The binder covers a mixed surface on a Uma2 family endonuclease from Oscillospiraceae: a run of strands where leucines and a valine lie among acidic side chains, and a neighboring helix bearing arginines and hydrophobic residues. Nothing was measured experimentally, and all structures and binding effects are computed predictions.

Target sequence: MAAPISGSCERIEGERVCLDVPTTSHQLVLAELIRQLTNFLEGKPCRAIPAPFEVCLFEKNTVVQPDITVICDKSKLNERGCKGAPEMVVEIISPGSLRHDRLVKFNLYQRAGVRELWLVDLASSSIEVFLLKDGLLLLHEVYTSKDTAKVNSLEGCYIEVNKVFM

Starting minibinder: MIARLRRLLKRLSDEDKRKVAFAFRPFLFDYGDLPIDDILEIIQSWTDDELEDAFSEYAKENGSGDPDRVIENFIAFLERLLKRQKQ

Folding the sequences together gives this model.
């Protein structure tokens, strides 16, 4: 464990799992993604919300904190966070994260009905996009720094990936 | 289906082959932390049976129970990459 982390923990089926302190690289990627998303969303009903932000996917026993949560159904928002599945989730993956832990969260988002999942990999400067089809999150696209990435849940929204990984 | 997937993979540019290696990471239980070029080498060395086993294991872990859906989706992804190469 690095330094103590106040309030940055998830609950996955009753088990509390605390998050590591994000790196500078993680935060720079997060900031640029949020900048592009919120710039597009100006004057629009959807919200893109960075961590820390609680998303209660099922009952009180499963509360995650995605790096970015995109919510278009405002009835899901309250002062504690998001209740139920947001339209889209972005997870920024640091080097050394455990495959098992990633699979657990992937399956949670799938079961909850999250329609679009972005896995942003710092080590490879890549973005994998998964879309929900008939109950399965299936790989749709892989983007790298030369690409302009389509946000499928936000009509007309494109991300300049080269700026994300600058 | 696996033979088709392998034929499509061979036709990809080097850049797009690297995208395939990124997409295969969920299937590589023992190799997920390897550099992408090493992952691509592993995938290209697999027999058709090994590829099919990887998709079957993924389908079990994600609750689908149907590896054909995952393979068909992956083939569609490869076809989209090839279409963009021609443009």
């Amino acid at each position: 464990m690095a330094a103590p982390i106040s309030g940055s923990c998830e609950r996955i089926e009753g088990e509390r799992v605390c998050l590591d302190v994000p790196t500078t690289s993680h935060q720079l990627v997060l900031a640029e993604l949020i900048r592009q998303l919120t710039n597009f969303l100006e004057g629009k009903p959807c919200r893109a919300i960075p961590a820390p932000f609680e998303v209660c996917l099922f009952e009180k026993n499963t509360v995650v904190q995605p790096d970015i949560t995109v919510i278009c159904d405002k009835s899901k928002l309250n002062e504690r966070g998001c209740k139920g599945a947001p339209e889209m989730v972005v997870e920024i993956i640091s080097p050394g994260s455990l495959r098992h832990d990633r699979l657990v969260k992937f399956n949670l988002y799938q079961r909850a009905g999250v329609r679009e999942l972005w896995l942003v990999d710092l080590a490879s400067s890549s973005i994998e996009v998964f879309l929900l089809k008939d109950g399965l999150l299936l790989l749709h696209e892989v983007y790298t720094s030369k690409d302009t990435a389509k946000v499928n849940s936000l009509e007309g929204c494109y991300i300049e990936v080269n700026k994300v990984f600058m | 289906m696996i033979a088709r997937l392998r034929r499509l993979l061979k036709r990809l540019s080097d850049e797009d082959k690297r995208k395939v290696a990124f997409a295969f990471r969920p299937f590589l239980f023992d190799y997920g932390d390897l550099p992408i070029d090493d992952i691509l080498e592993i995938i290209q060395s697999w027999t058709d049976d090994e590829l099919e086993d990887a998709f079957s294991e993924y389908a079990k872990e994600n609750g689908s129970g149907d590896p054909d859906r995952v393979i068909e989706n992956f083939i569609a992804f490869l076809e989209r990459l090839l279409k963009r190469q021609k443009q």

The binder has 87 residues, and all higher numbers below denote the target. Each variant is built on and compared with the reference, the best design up to that point.

## Variant 1

The Phe77→Arg variant is predicted to lose much of its affinity. In binder helix 5, Phe77 rests against target Leu139, Glu141 and Val142, whereas the variant yields no reliable docked structure. A charged side chain probably suits this largely nonpolar contact poorly, despite the nearby glutamate.

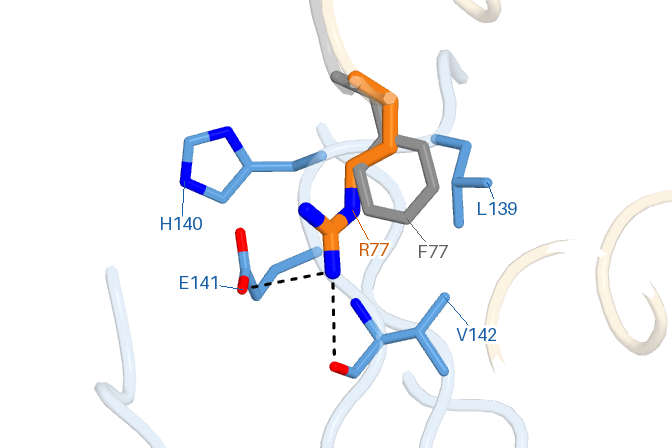
Phe77→Arg beside target Leu139, His140, Glu141 and Val142, with the old side chain gray, the new one orange and the target blue. The close-ups each come from a single predicted structure, whose polar contacts are dashed; the description keeps to bonds found in a majority of the models.

## Variant 2

With Arg25→Tyr/Leu28→Lys/Phe74→Met, the modelled hold on the target is about the same. Tyr25, in helix 2, gives up salt bridges to target Asp121 and Glu128, Met74 only grazes Leu139, and position 28 stays marginal. New contacts may compensate: binder Phe27 and Asp30 hydrogen-bond to Arg99, and Tyr31 meets Ile93.

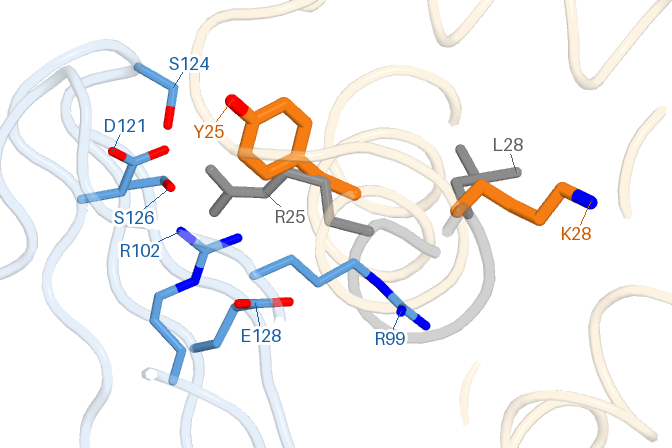
Arg25→Tyr/Leu28→Lys with target Arg99, Arg102, Asp121 and Glu128.

## Variant 3

If the binder undergoes Tyr58→Ser, its complex is expected to form about as readily. Tyr58, in helix 4, only brushes target Phe106 and Leu137, and serine makes no lasting contact, so the ring appears dispensable.

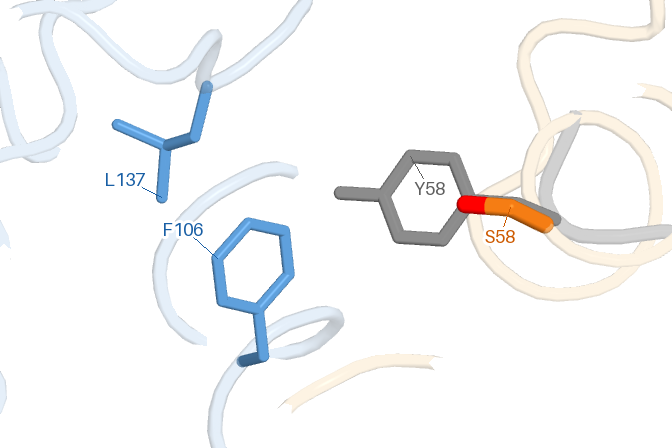
Tyr58→Ser with target Phe106 and Leu137.

## Variant 4

The predicted effect of Arg80→Thr is much weaker binding. From helix 5, Arg80 hydrogen-bonds to the backbone of target His140 and pairs with Glu141. The short, neutral threonine does neither, and binder Lys19, Arg69 and Phe74 also lose contacts, suggesting that this arginine steadies the wider interface.

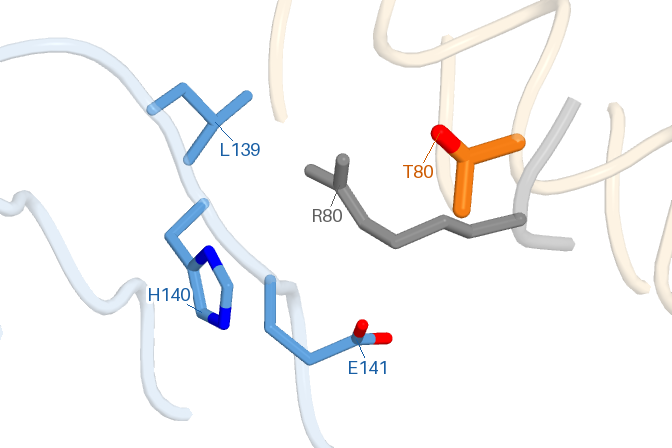
Arg80→Thr with target Leu139, His140 and Glu141.

## Variant 5

Arg25→Phe/Tyr58→Gln/Arg84→Glu is computed to be highly unfavorable for binding, and no dependable binding arrangement emerges. Because positions 25 and 58 have tolerated other replacements, a plausible cause is Glu84, which puts a like charge where arginine paired with target Glu141. Its effect is not isolated.

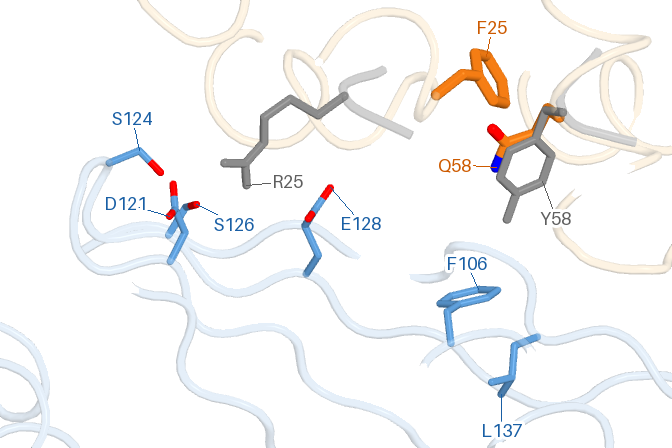
Arg25→Phe/Tyr58→Gln, overlaid on the reference pose, with target Phe106, Asp121, Glu128 and Leu137.

## Variant 6

The Phe27→Trp/Phe29→Leu/Arg69→Gln variant is predicted to lose affinity. Trp27 and Leu29 only skim target Arg99. In helix 5, Gln69 lacks the arginine's salt bridge to Asp134 and hydrogen bond to the Lys133 backbone, and keeps little contact with Leu136. These losses are the likeliest explanation, although the mutations act together.

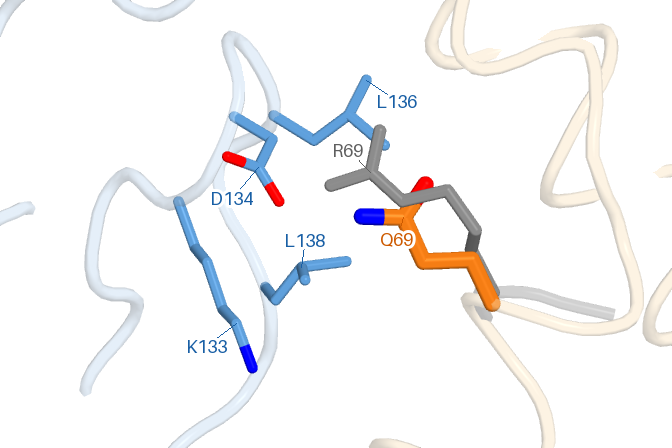
Arg69→Gln with target Lys133, Asp134, Leu136 and Leu138.

## Variant 7

With Phe22→Ile, the modelled hold on the target is tighter. This helix 2 position keeps its contacts with target Ser126 and Val142 and exchanges Ser124 for Glu128. The compact, branched side chain may fit the strand surface better than a ring, even though binder Phe74 slips off Leu139. This variant becomes the reference.

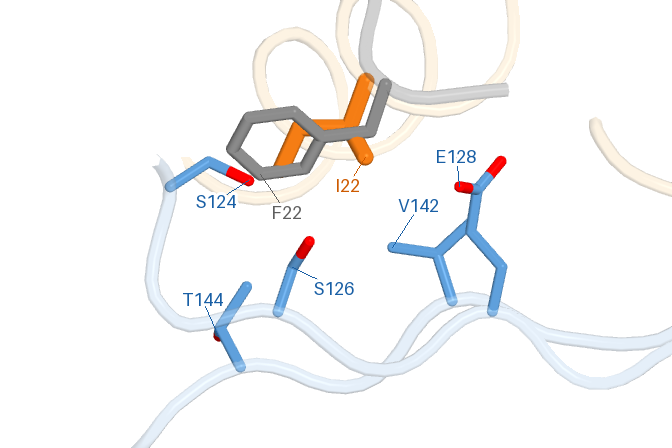
Phe22→Ile with target Ser124, Ser126, Glu128 and Val142.

## Variant 8

If the binder undergoes Lys19→Trp/Ala23→Met/Glu61→Gln, its complex is expected to form far less readily. No credible placement is found. The mutations remove the charges that pair Lys19 with target Asp147 and Glu61 with Arg99, and add bulk to helix 2 near Val142. Crowding or lost charge pairing could be responsible.

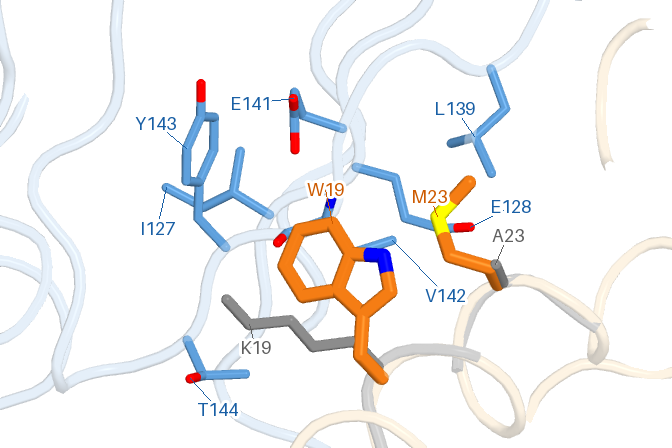
Lys19→Trp/Ala23→Met, overlaid on the reference pose, with target Glu128, Leu139, Val142 and Thr144.

## Variant 9

The predicted effect of Ala23→Asp is weaker binding. Alanine lies lightly against target Glu128, Leu139 and Val142. Aspartate packs against Leu139 but brings negative charge close to Glu128, which loses its salt bridge to binder Arg25. Repulsion probably outweighs the added packing.

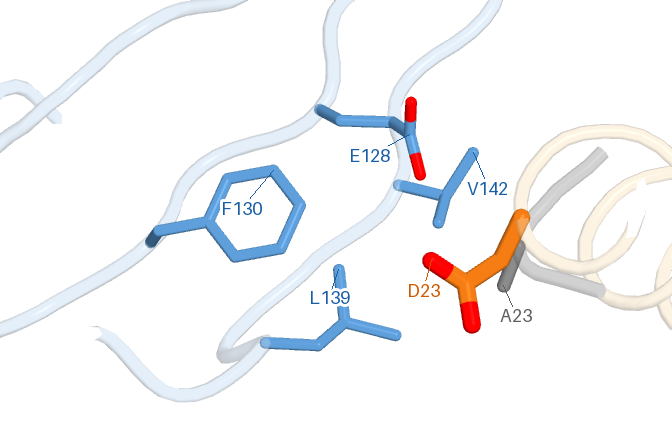
Ala23→Asp with target Glu128, Phe130, Leu139 and Val142.

## Variant 10

Glu61→Asn is computed to be roughly neutral for binding. This helix 4 residue gives up its salt bridge to target Arg99 while retaining contact with Leu103 and a backbone hydrogen bond to Asn107. The bridge therefore seems to contribute little, which points toward the helix 2 mutations in variant 8.

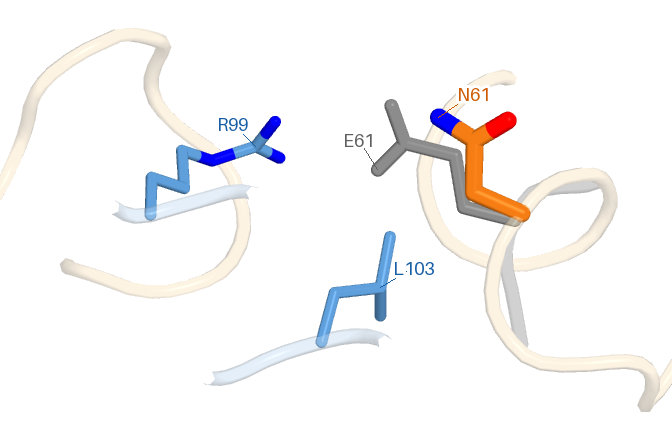
Glu61→Asn with target Arg99 and Leu103.

## Variant 11

The Ile22→Leu/Tyr58→Asp/Arg84→Tyr variant is predicted to lose affinity. Leu22 keeps target Val142 but leaves Ser126 and Glu128, and Asp58 makes no persistent contact. Tyr84 packs against and hydrogen-bonds to Glu141 in place of the salt bridge. Poorer fit at 22 and lost charge at 84 may both contribute.

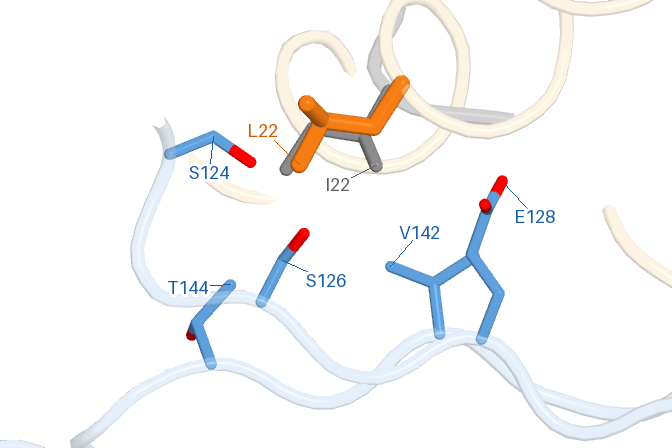
Ile22→Leu with target Ser126, Glu128 and Val142.

## Variant 12

With Arg25→Tyr/Glu61→Pro/Asn62→Phe, the modelled hold on the target is looser. Tyr25 forfeits bonds to target Asp121, Glu128 and Ser124, Pro61 loses the Arg99 bridge, and Phe62 adds packing against Phe106 and Leu137. Similar losses were tolerated earlier, so the contacts leave the decline unexplained. Proline may strain helix 4.

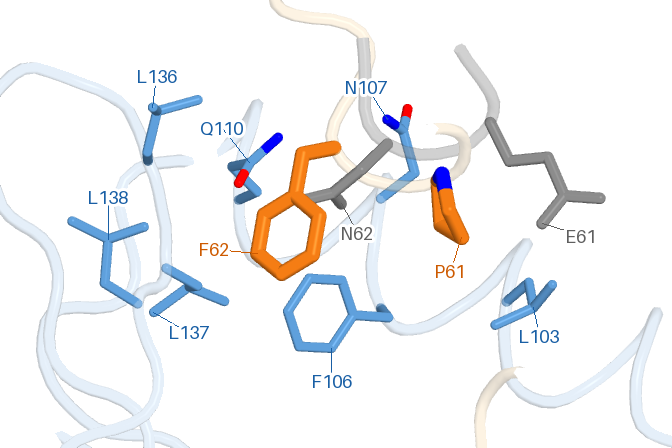
Glu61→Pro/Asn62→Phe with target Leu103, Phe106, Asn107, Gln110 and Leu137.

## Variant 13

If the binder undergoes Arg25→Leu/Pro26→Gly/Phe77→Trp, its complex is expected to form about as readily. Trp77 preserves contact with target Leu139, Glu141 and Val142, consistent with a site that accepts different hydrophobic side chains. The backbone hydrogen bond at position 26 moves from Arg99 to Arg102, and the Arg25 salt bridges again appear expendable.

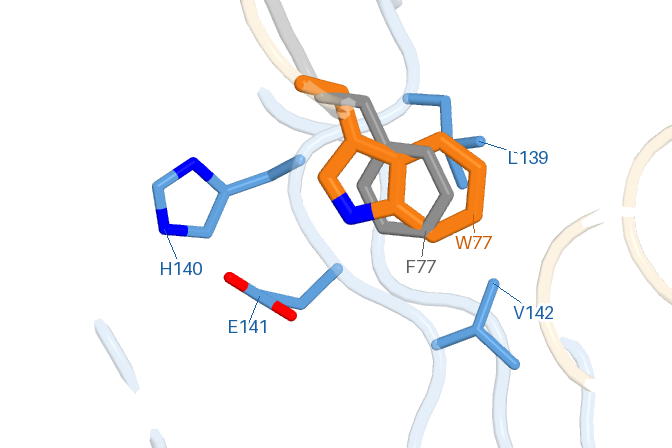
Phe77→Trp with target Leu139, His140, Glu141 and Val142.

## Variant 14

The predicted effect of Leu28→Asn/Glu61→Arg/Phe77→Ile is stronger binding. Ile77 sits against target Leu139 and His140, while Asn28 remains peripheral. Arg61 keeps Leu103 but faces the like charge of Arg99. Elsewhere, binder Lys19 gains a hydrogen bond to the Val142 backbone, Pro26 trades its Arg99 bond for packing against Leu119 and Glu128, and Arg25 releases Glu128.

Better seating of helix 2 may explain the gain, but no single mutation can be credited. All three are carried into the new reference.

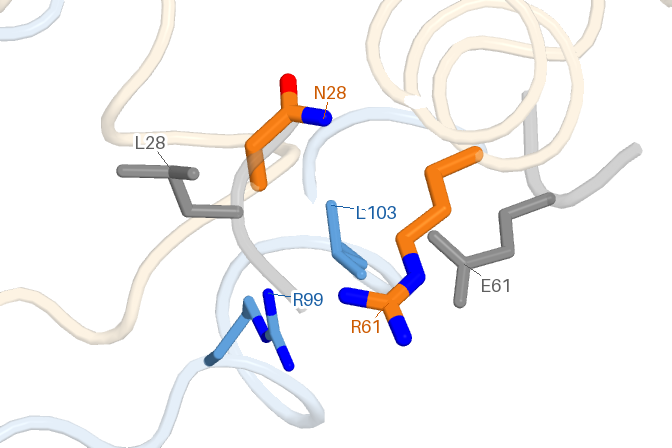
Leu28→Asn/Glu61→Arg with target Arg99 and Leu103.

## Variant 15

Asp38→Glu/Asn62→Gln/Ser64→Gly is computed to be unfavorable for binding. Position 38 stays clear of the target, and Gln62 adds a hydrogen bond to the Leu137 backbone. However, Gly64 loses contact with Leu136, binder Arg69 releases Asp134, and Pro26 leaves Leu119. A more flexible loop at position 64 may loosen these contacts.

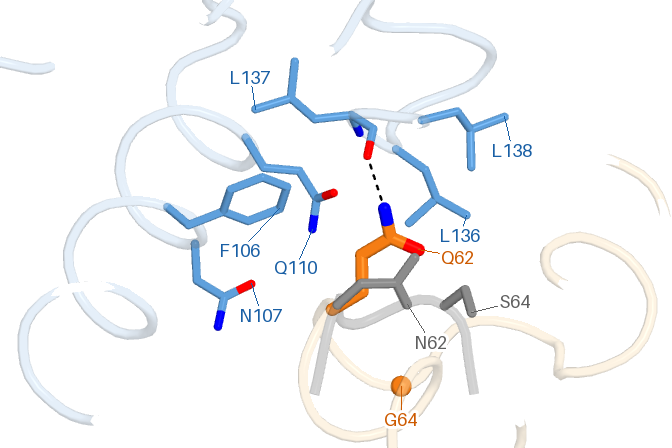
Asn62→Gln/Ser64→Gly with target Gln110, Leu136 and Leu137.

## Variant 16

The Lys60→Arg variant is predicted to keep about the affinity of the reference. Neither side chain engages the target consistently from this helix 4 position, and the charge is conserved. The mutation is not retained.

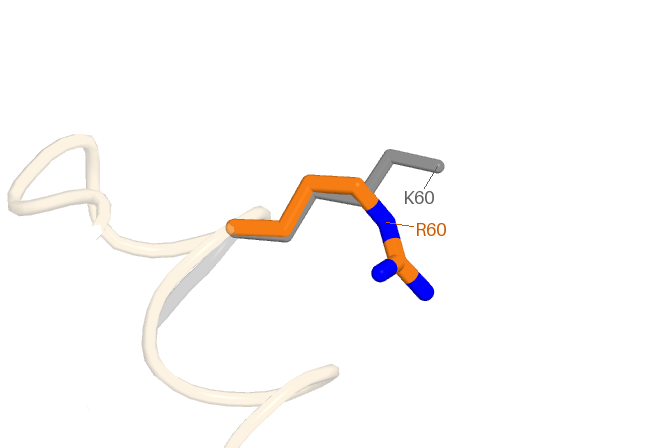
Lys60→Arg, with no target residue near enough to be drawn.

## Final design

The best design is variant 14, which differs from the start by Phe22→Ile/Leu28→Asn/Glu61→Arg/Phe77→Ile. It is predicted to bind much more strongly than the starting design, with a confidently modelled interface.

Final sequence: MIARLRRLLKRLSDEDKRKVAIAFRPFNFDYGDLPIDDILEIIQSWTDDELEDAFSEYAKRNGSGDPDRVIENFIAILERLLKRQKQ

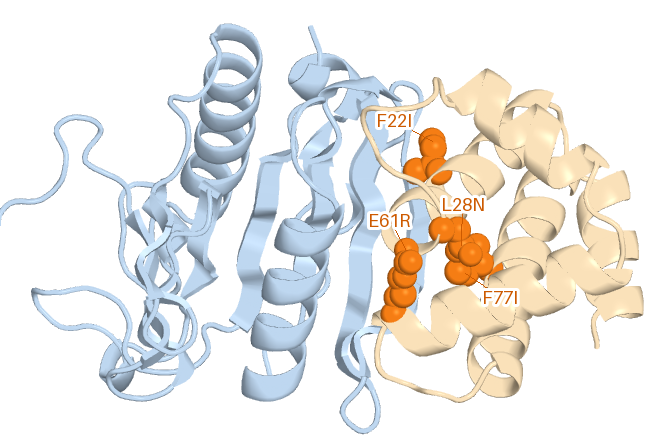
The final complex, with the target pale blue, the binder pale orange and the side chains that differ from the start as orange spheres.

## Interface requirements

The predictions favor hydrophobic packing on the target's strands, flanked by positive charges. Binder position 22 does best with isoleucine, against target Ser126, Glu128 and Val142. Position 77 calls for a hydrophobic side chain over Leu139, with isoleucine, phenylalanine and tryptophan all compatible. In the final model, binder Phe27 and Tyr31 extend the packing to the target's helix.

Among the charged residues, the clearest case is Arg80, which engages target His140 and Glu141. The predictions also support keeping Lys19 near Asp147, Arg69 near Asp134, Arg84 near Glu141 and Ser64 against Leu136, although these were changed only in combination. Positions 25, 28, 58, 60 and 61 are more permissive.

The models disfavor arginine at 77, a short neutral residue at 80, and an acid at 23 beside target Glu128. With less certainty, they also argue against an acid at 84, bulky replacements at 19 and 23, and proline at 61.